The target is a DUF882 domain-containing protein from Rhodospirillales.

Target sequence: MAAGLTRRGILSLGAVVAVGVCNSRTAAAWEPAPERTLRLYNRLTGESFDGVYWAEGRPVAEALARIDWVLRDHRTDTCRRIDLALLNRLSEMQETLDSRHPFEVLSAFRSRETNRKVEGAARDSYHLEGRAVDLRLQGRRAVDLYRCALSIGDGGAGCYAKRNFVHVDTGPTRRWVGA

Starting minibinder sequence: MSDSDEERRRQREEYKAFLDLADYALEEYPESPAAPRMEALKRRFREEGLRLSLAEISARFNELLKLLDEAA

Co-folded model of the target and the binder:
């Protein structure tokens, strides 16, 4: 598979357009803005998202709404707008890992009620804000996802290798390894 | 909290994270050809201790993660 086959790497061409005075005006060749895609799956609910959430320099409203639903607090069925920076980080991880499998989401938005019930979650306030996700990927180890998240930077990353998941968030850049 | 205090806290947390990852790696891949190099890296990291800056700890993480990739 060709690495780096992505629309994101294409900058505008420096095309010069002859303007106005001839009947055969040539329009500049416009490259579309890079699209951002994401593949998400929640095994508990069977719900998924697979598509473009950013196109033409703006978010795709229907996609964001679907993502918010898939990443909702499944114990209470409450939604929160998921931080776009989180989705961007996940999309960059997805491109870097070059897997066709969706990220399997273990936890994302948590209501305060749910967060109190999650063991070990007292310090994890970014889930409360829709700014964090716990995830795994079929065919990859948690340490592989962790390495990817660390190479991208732009937020917190925690590796839970024996439990086979990684936490990523859009808080301060930091790293940890959990039990 | 001052920026300096937060940086020291991150330093201690990331220092611990490196050791936890190294322990995991050596436990999971004890017979890998990379295991002696991971052990040596862990030993040197402990000797360097909390004198390491955040940037230096990050570089040690990159070394360890490369060895862990080789071990798999």
């Amino acid at each position: 598979m060709a690495a780096g086959l992505t629309r994101r790497g294409i900058l505008s061409l420096g095309a010069v357009v002859a303007v106005g005075v001839c009947n055969s005006r040539t329009a500049a060749a416009w490259e579309p803005a890079p699209e951002r895609t994401l593949r998400l799956y929640n095994r508990l609910t069977g719900e998924s998202f697979d598509g473009v959430y950013w196109a033409e320099g703006r978010p795709v409203a229907e996609a964001l709404a679907r993502i918010d639903w898939v990443l909702r607090d499944h114990r209470t069925d409450t939604c929160r707008r998921i931080d776009l920076a989180l989705l961007n980080r996940l999309s960059e991880m997805q491109e870097t890992l070059d897997s066709r499998h969706p990220f399997e989401v273990l936890s994302a938005f948590r209501s305060r009620e749910t967060n109190r019930k999650v063991e070990g979650a007292a310090r994890d306030s970014y889930h409360l804000e829709g700014r964090a996700v716990d995830l795994r990927l079929q065919g990859r180890r948690a340490v592989d996802l962790y390495r990817c998240a660390l190479s991208i930077g732009d937020g917190g990353a925690g590796c839970y290798a024996k439990r086979n998941f990684v936490h990523v968030d859009t808080g301060p850049t930091r790293r940890w390894v959990g039990a | 909290m001052s920026d300096s205090d937060e940086e020291r806290r991150r330093q201690r947390e990331e220092y611990k994270a490196f050791l936890d990852l190294a322990d995991y790696a050596l436990e999971e891949y004890p017979e890998s050809p990379a295991a002696p190099r991971m052990e040596a890296l862990k030993r040197r990291f402990r000797e360097e201790g909390l004198r390491l800056s955040l940037a230096e700890i990050s570089a040690r993480f990159n070394e360890l993660l490369k060895l862990l990739d080789e071990a798999a």

Nothing here has been measured: all structures and effects on binding are a model's predictions.

The first mutant changes binder Glu14 to His and Glu27 to Lys, both in helix 1. Here the mutations sharply lower predicted binding. In the starting design, Glu14 forms a salt bridge with target Arg175, and Glu27 forms one with target Lys162. The mutant cannot be placed reliably on the target. Losing both acids is a plausible cause, though their shares cannot be separated.

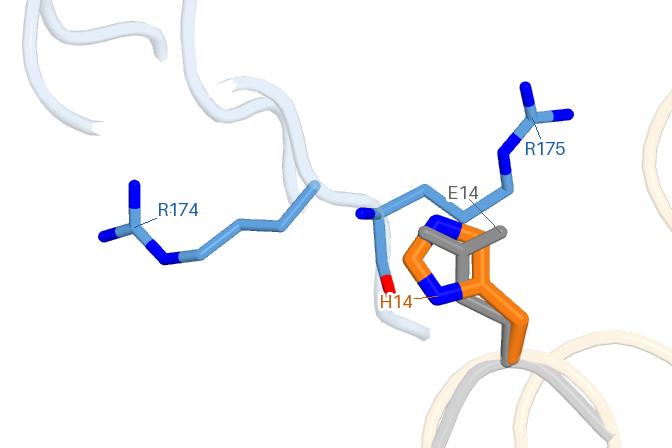
Glu14 to His, overlaid on the earlier pose near target Arg174 and Arg175, with the old side chain gray, the new one orange and target residues blue. Here and below, any dashes link polar atoms that lie close in one sampled model; the text counts only contacts that most of the models share.

Changing binder Glu27 to Leu seems to hurt predicted binding badly. Leucine has no charge with which to keep the salt bridge to target Lys162, and no dependable complex emerges. This suggests that the charge pair matters.

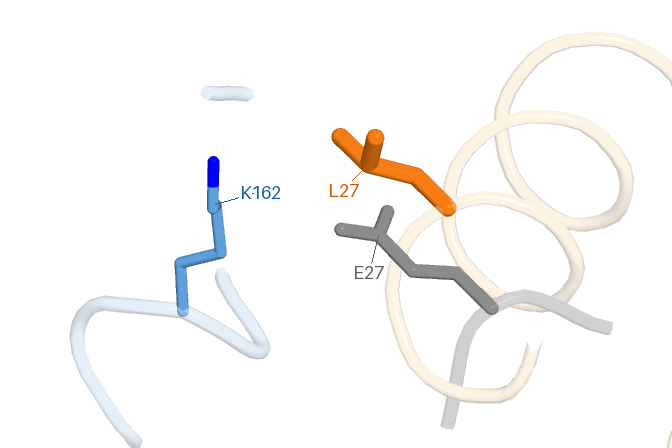
Glu27 to Leu beside target Lys162.

Mutating Arg10 to Lys in helix 1 likely makes the binder looser than the starting design, according to the model. Both side chains donate a hydrogen bond to the backbone of target Thr173, so the contacts do not explain the loss.

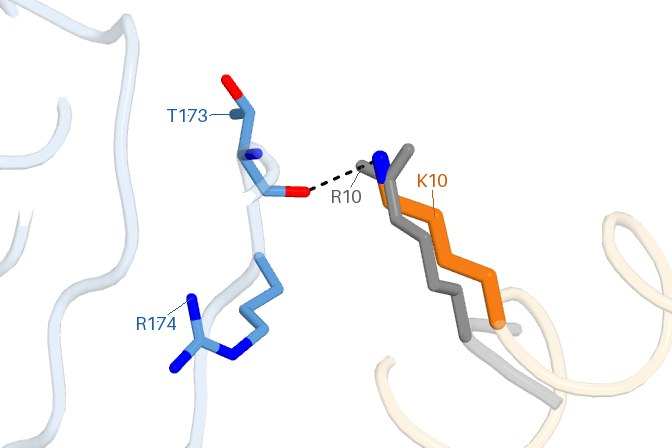
Arg10 to Lys beside target Thr173 and Arg174.

Against the starting design, Tyr24 to Lys with Leu65 to Gln is predicted to give a far poorer binder. Tyr24 in helix 1 originally rests against target Ala161 and Lys162, while Leu65 in helix 3 lies against target Arg147. The mutant has no clear bound position. Both mutations make a packing residue more polar, and Lys24 may also repel target Lys162.

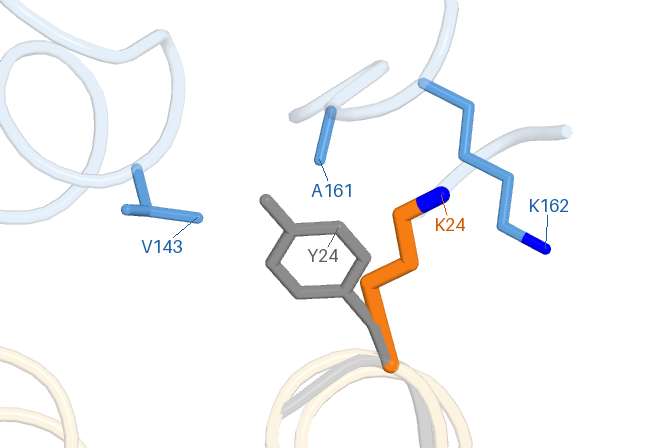
Tyr24 to Lys, overlaid on the earlier pose near target Val143, Ala161 and Lys162.

The computed verdict on binder Asp20 to Gln is improved binding. This helix 1 position touches target Val177 before and after. Glutamine is longer and uncharged, which may make it a better neighbor for a nonpolar valine. This mutant becomes the best design so far, and Gln20 is carried forward.

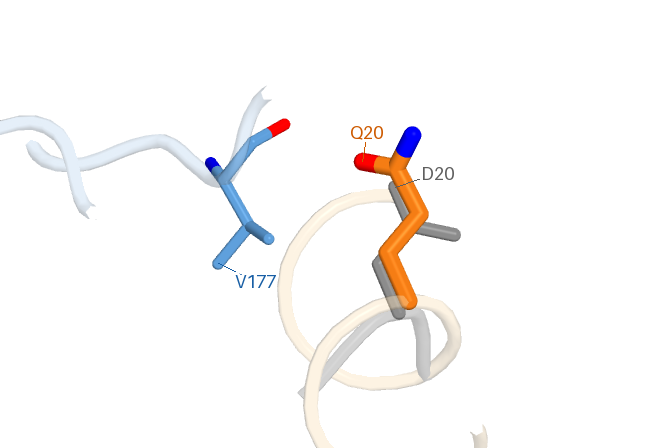
Asp20 to Gln beside target Val177.

The binder with Gln20 to His and Leu65 to Pro is expected to bind far less avidly than the best design so far. The old residues touch target Val177 and Arg147, respectively, but the new complex is too uncertain to interpret. Proline lacks the backbone amide hydrogen that a helix relies on and may distort helix 3, although His20 could also contribute.

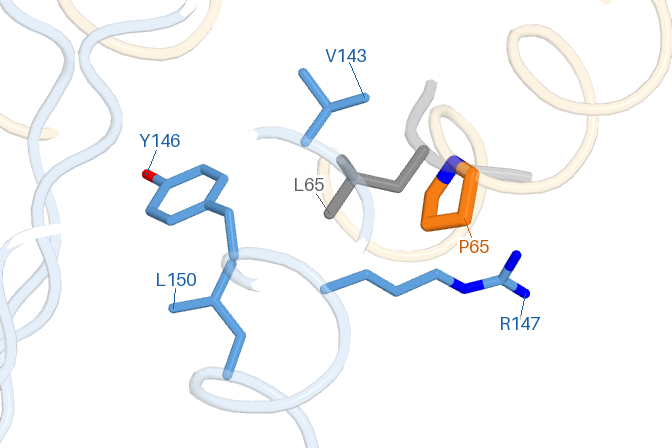
Leu65 to Pro, overlaid on the earlier pose near target Val143, Tyr146, Arg147 and Leu150.

The next mutant combines Asn62 to Glu and Leu68 to Ile in the binder's helix 3. Here the mutations raise predicted binding. Asn62 has no lasting partner, whereas Glu62 forms a salt bridge with target Arg147. Position 68 makes a backbone hydrogen bond to target Arg141 with either residue. Meanwhile, binder Asp69 shifts its salt bridge from target Arg147 to Arg141. Giving each arginine an acidic partner may explain the gain, but neither mutation is tested alone. Both are carried forward.

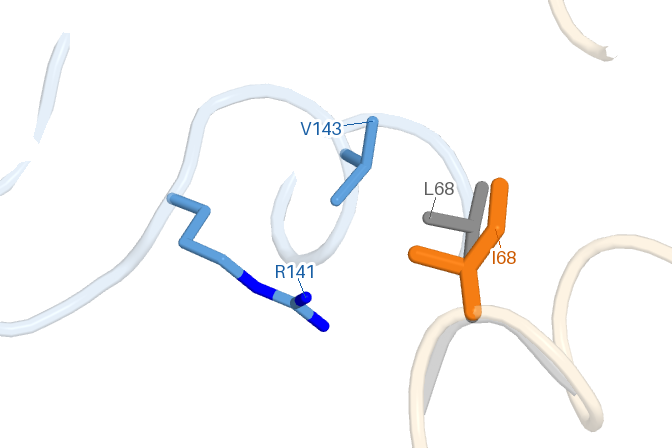
Leu68 to Ile beside target Arg141 and Val143.

Changing binder Glu14 to Asp and Ile68 to Ser seems to do great harm to modelled binding. Beforehand, Glu14 lies along target Arg175 and pairs with its charge, and Ile68 has its backbone bond to target Arg141. Afterward, the model finds no convincing way to dock the binder. Aspartate shortens the acid's reach and serine removes nonpolar bulk, so either could be responsible. Neither is kept.

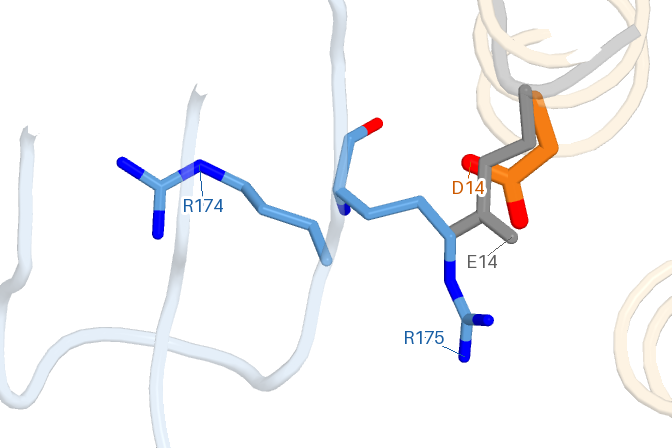
Glu14 to Asp beside target Arg174 and Arg175.

By prediction, Phe61 to Trp with Ile68 to Asp likely makes the binder much looser than the best design so far. Phe61 in helix 3 sits against target Tyr146 and Arg175, and Ile68 bonds to target Arg141, but the mutant's contacts cannot be trusted. Tryptophan may crowd its site, and aspartate brings a charge near the target's nonpolar Val143. The pair is dropped.

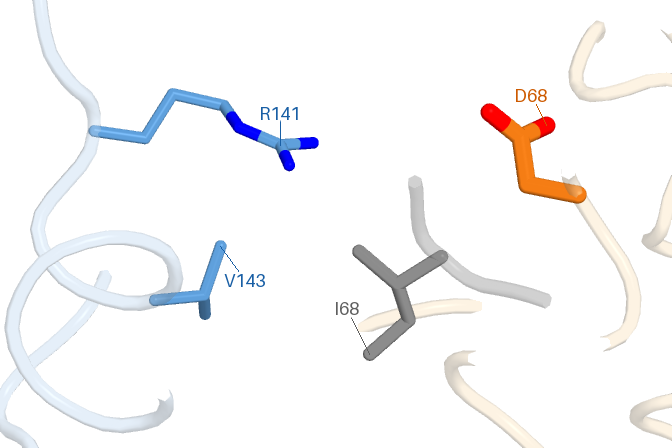
Ile68 to Asp, overlaid on the earlier pose near target Arg141 and Val143.

Against the best design so far, Leu65 to Phe is predicted to give a far better binder. Leucine packs only against target Arg147, while phenylalanine also reaches Val143, Tyr146 and Leu150. The larger ring appears to cover a mostly nonpolar face of the target helix that leucine leaves open. Its neighbors adjust too: binder Ile68 trades its backbone bond for packing against target Val143, and binder Asp69 regains its salt bridge with target Arg147. Phe65 is carried forward.

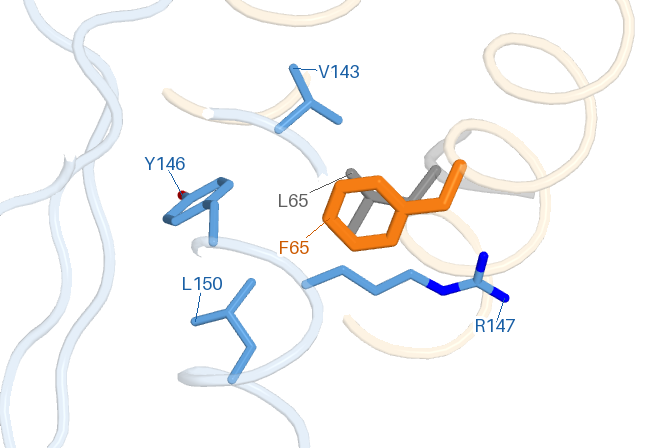
Leu65 to Phe among target Val143, Tyr146, Arg147 and Leu150.

The predicted verdict on binder Glu14 to Asp alone is essentially unchanged binding. The shorter acid preserves both the packing and the salt bridge with target Arg175. Binder Arg10 loses its bond to target Thr173, and binder Phe61 exchanges target Tyr146 for Leu150. This tolerance points to Ser68 as the likelier problem in the earlier pairing, although that mutant lacks Phe65. Glu14 stays.

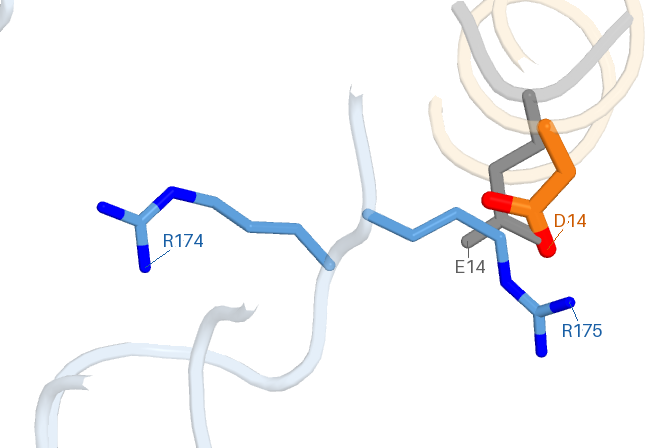
Glu14 to Asp near target Arg174 and Arg175.

The binder with Phe61 to Trp and Ile68 to Val should, by the model's estimate, bind much less avidly than the best design so far. Trp61 still meets target Tyr146 and Arg175, but Val68 only grazes target Arg141 and Val143, giving up isoleucine's packing against the latter. Hydrogen bonds from binder Arg10 to target Thr173 and from binder Ser58 to target Arg175 also disappear. The bulkier ring may displace the binder, or valine may be too short. Neither mutation is retained.

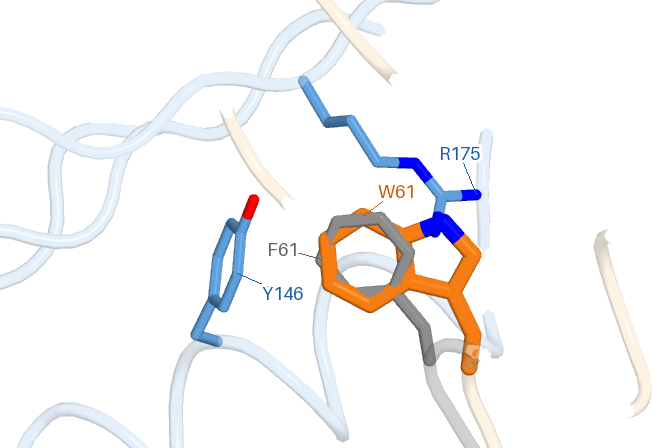
Phe61 to Trp beside target Tyr146 and Arg175.

Another mutant changes binder Glu14 to Tyr. Here the mutation lowers predicted binding. Tyrosine still lies against target Arg175, but offers a hydrogen bond in place of the salt bridge. Binder Arg10 and Ser58 lose their hydrogen bonds, and binder Phe61 moves from target Tyr146 to Leu150. The tolerated Asp14 mutant shares the Arg10 and Phe61 changes, so the missing charge and Ser58 bond are the more probable causes. Glu14 again stays.

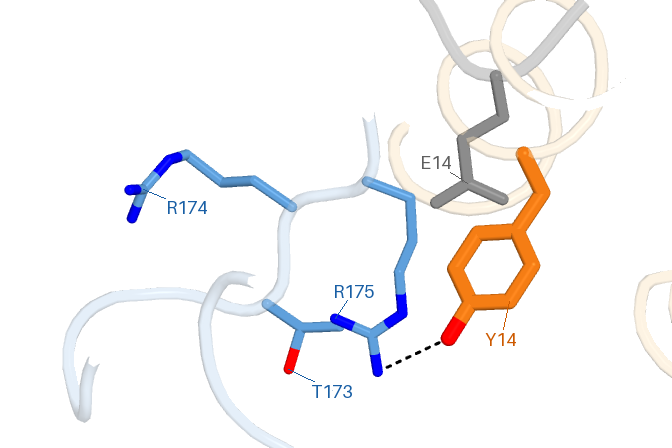
Glu14 to Tyr beside target Thr173, Arg174 and Arg175.

The Lys66 to Arg change in the binder's helix 3 seems to do little or nothing to predicted binding. Either side chain merely brushes target Arg147, so exchanging one positive residue for another presumably has little to disturb. Lys66 is retained.

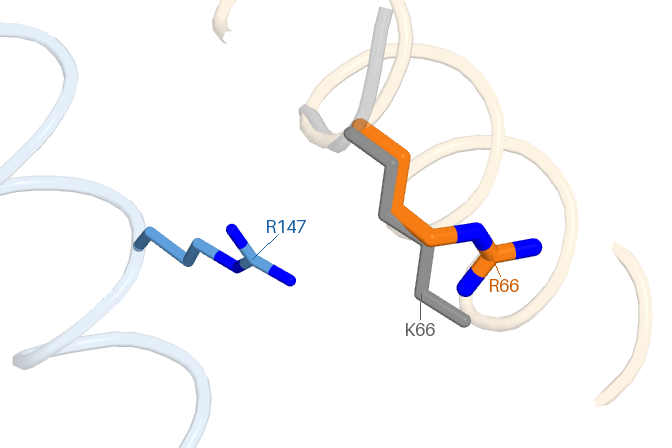
Lys66 to Arg beside target Arg147.

In the model, Tyr24 to Ala likely makes the binder looser than the best design so far. Tyrosine leans on target Ala161 and Lys162, whereas alanine makes no consistent contact. Its methyl group is probably too small to span the gap, and Tyr24 is kept.

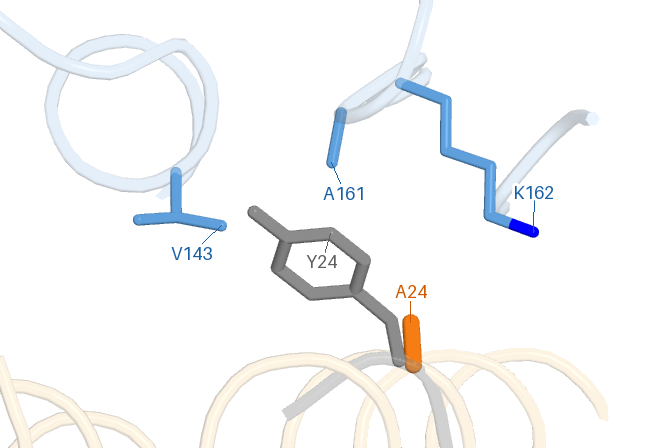
Tyr24 to Ala near target Val143, Ala161 and Lys162.

The best design overall carries Asp20 to Gln, Asn62 to Glu, Leu65 to Phe and Leu68 to Ile. It is predicted to bind far better than the starting design, and its interface is modelled with confidence.

Final sequence: MSDSDEERRRQREEYKAFLQLADYALEEYPESPAAPRMEALKRRFREEGLRLSLAEISARFEELFKLIDEAA

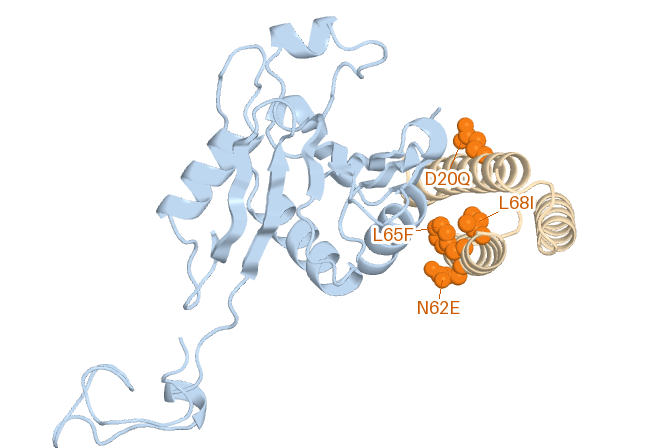
The final complex, with the target pale blue, the binder pale orange and side chains that differ from the start shown as orange spheres.

The predictions favor a binder that covers the target's nonpolar patch and supplies acids to the surrounding positive charges. On helix 3, this means phenylalanine at position 65 against target Val143, Tyr146, Arg147 and Leu150, flanked by binder Phe61 and Ile68. Binder Glu62 and Asp69 pair with target Arg147, Asp69 also reaches target Arg141, and binder Ser58 hydrogen bonds to target Arg175.

On helix 1, they favor an acid of either length at position 14 for target Arg175, glutamate at 27 for target Lys162, and tyrosine's large ring at 24 for target Ala161 and Lys162. Neutral Gln20 both touches target Val177 and bonds to its backbone, small Ala17 fits against target Arg175 and Trp176, and arginine is preferred to lysine at position 10, by target Thr173.

The predictions argue against removing the charge at binder position 14 or 27 and against trimming Tyr24. Lysine at 24, tryptophan at 61, glutamine or proline at 65, and smaller or polar residues at 68 also look unfavorable, though that evidence comes only from paired mutations.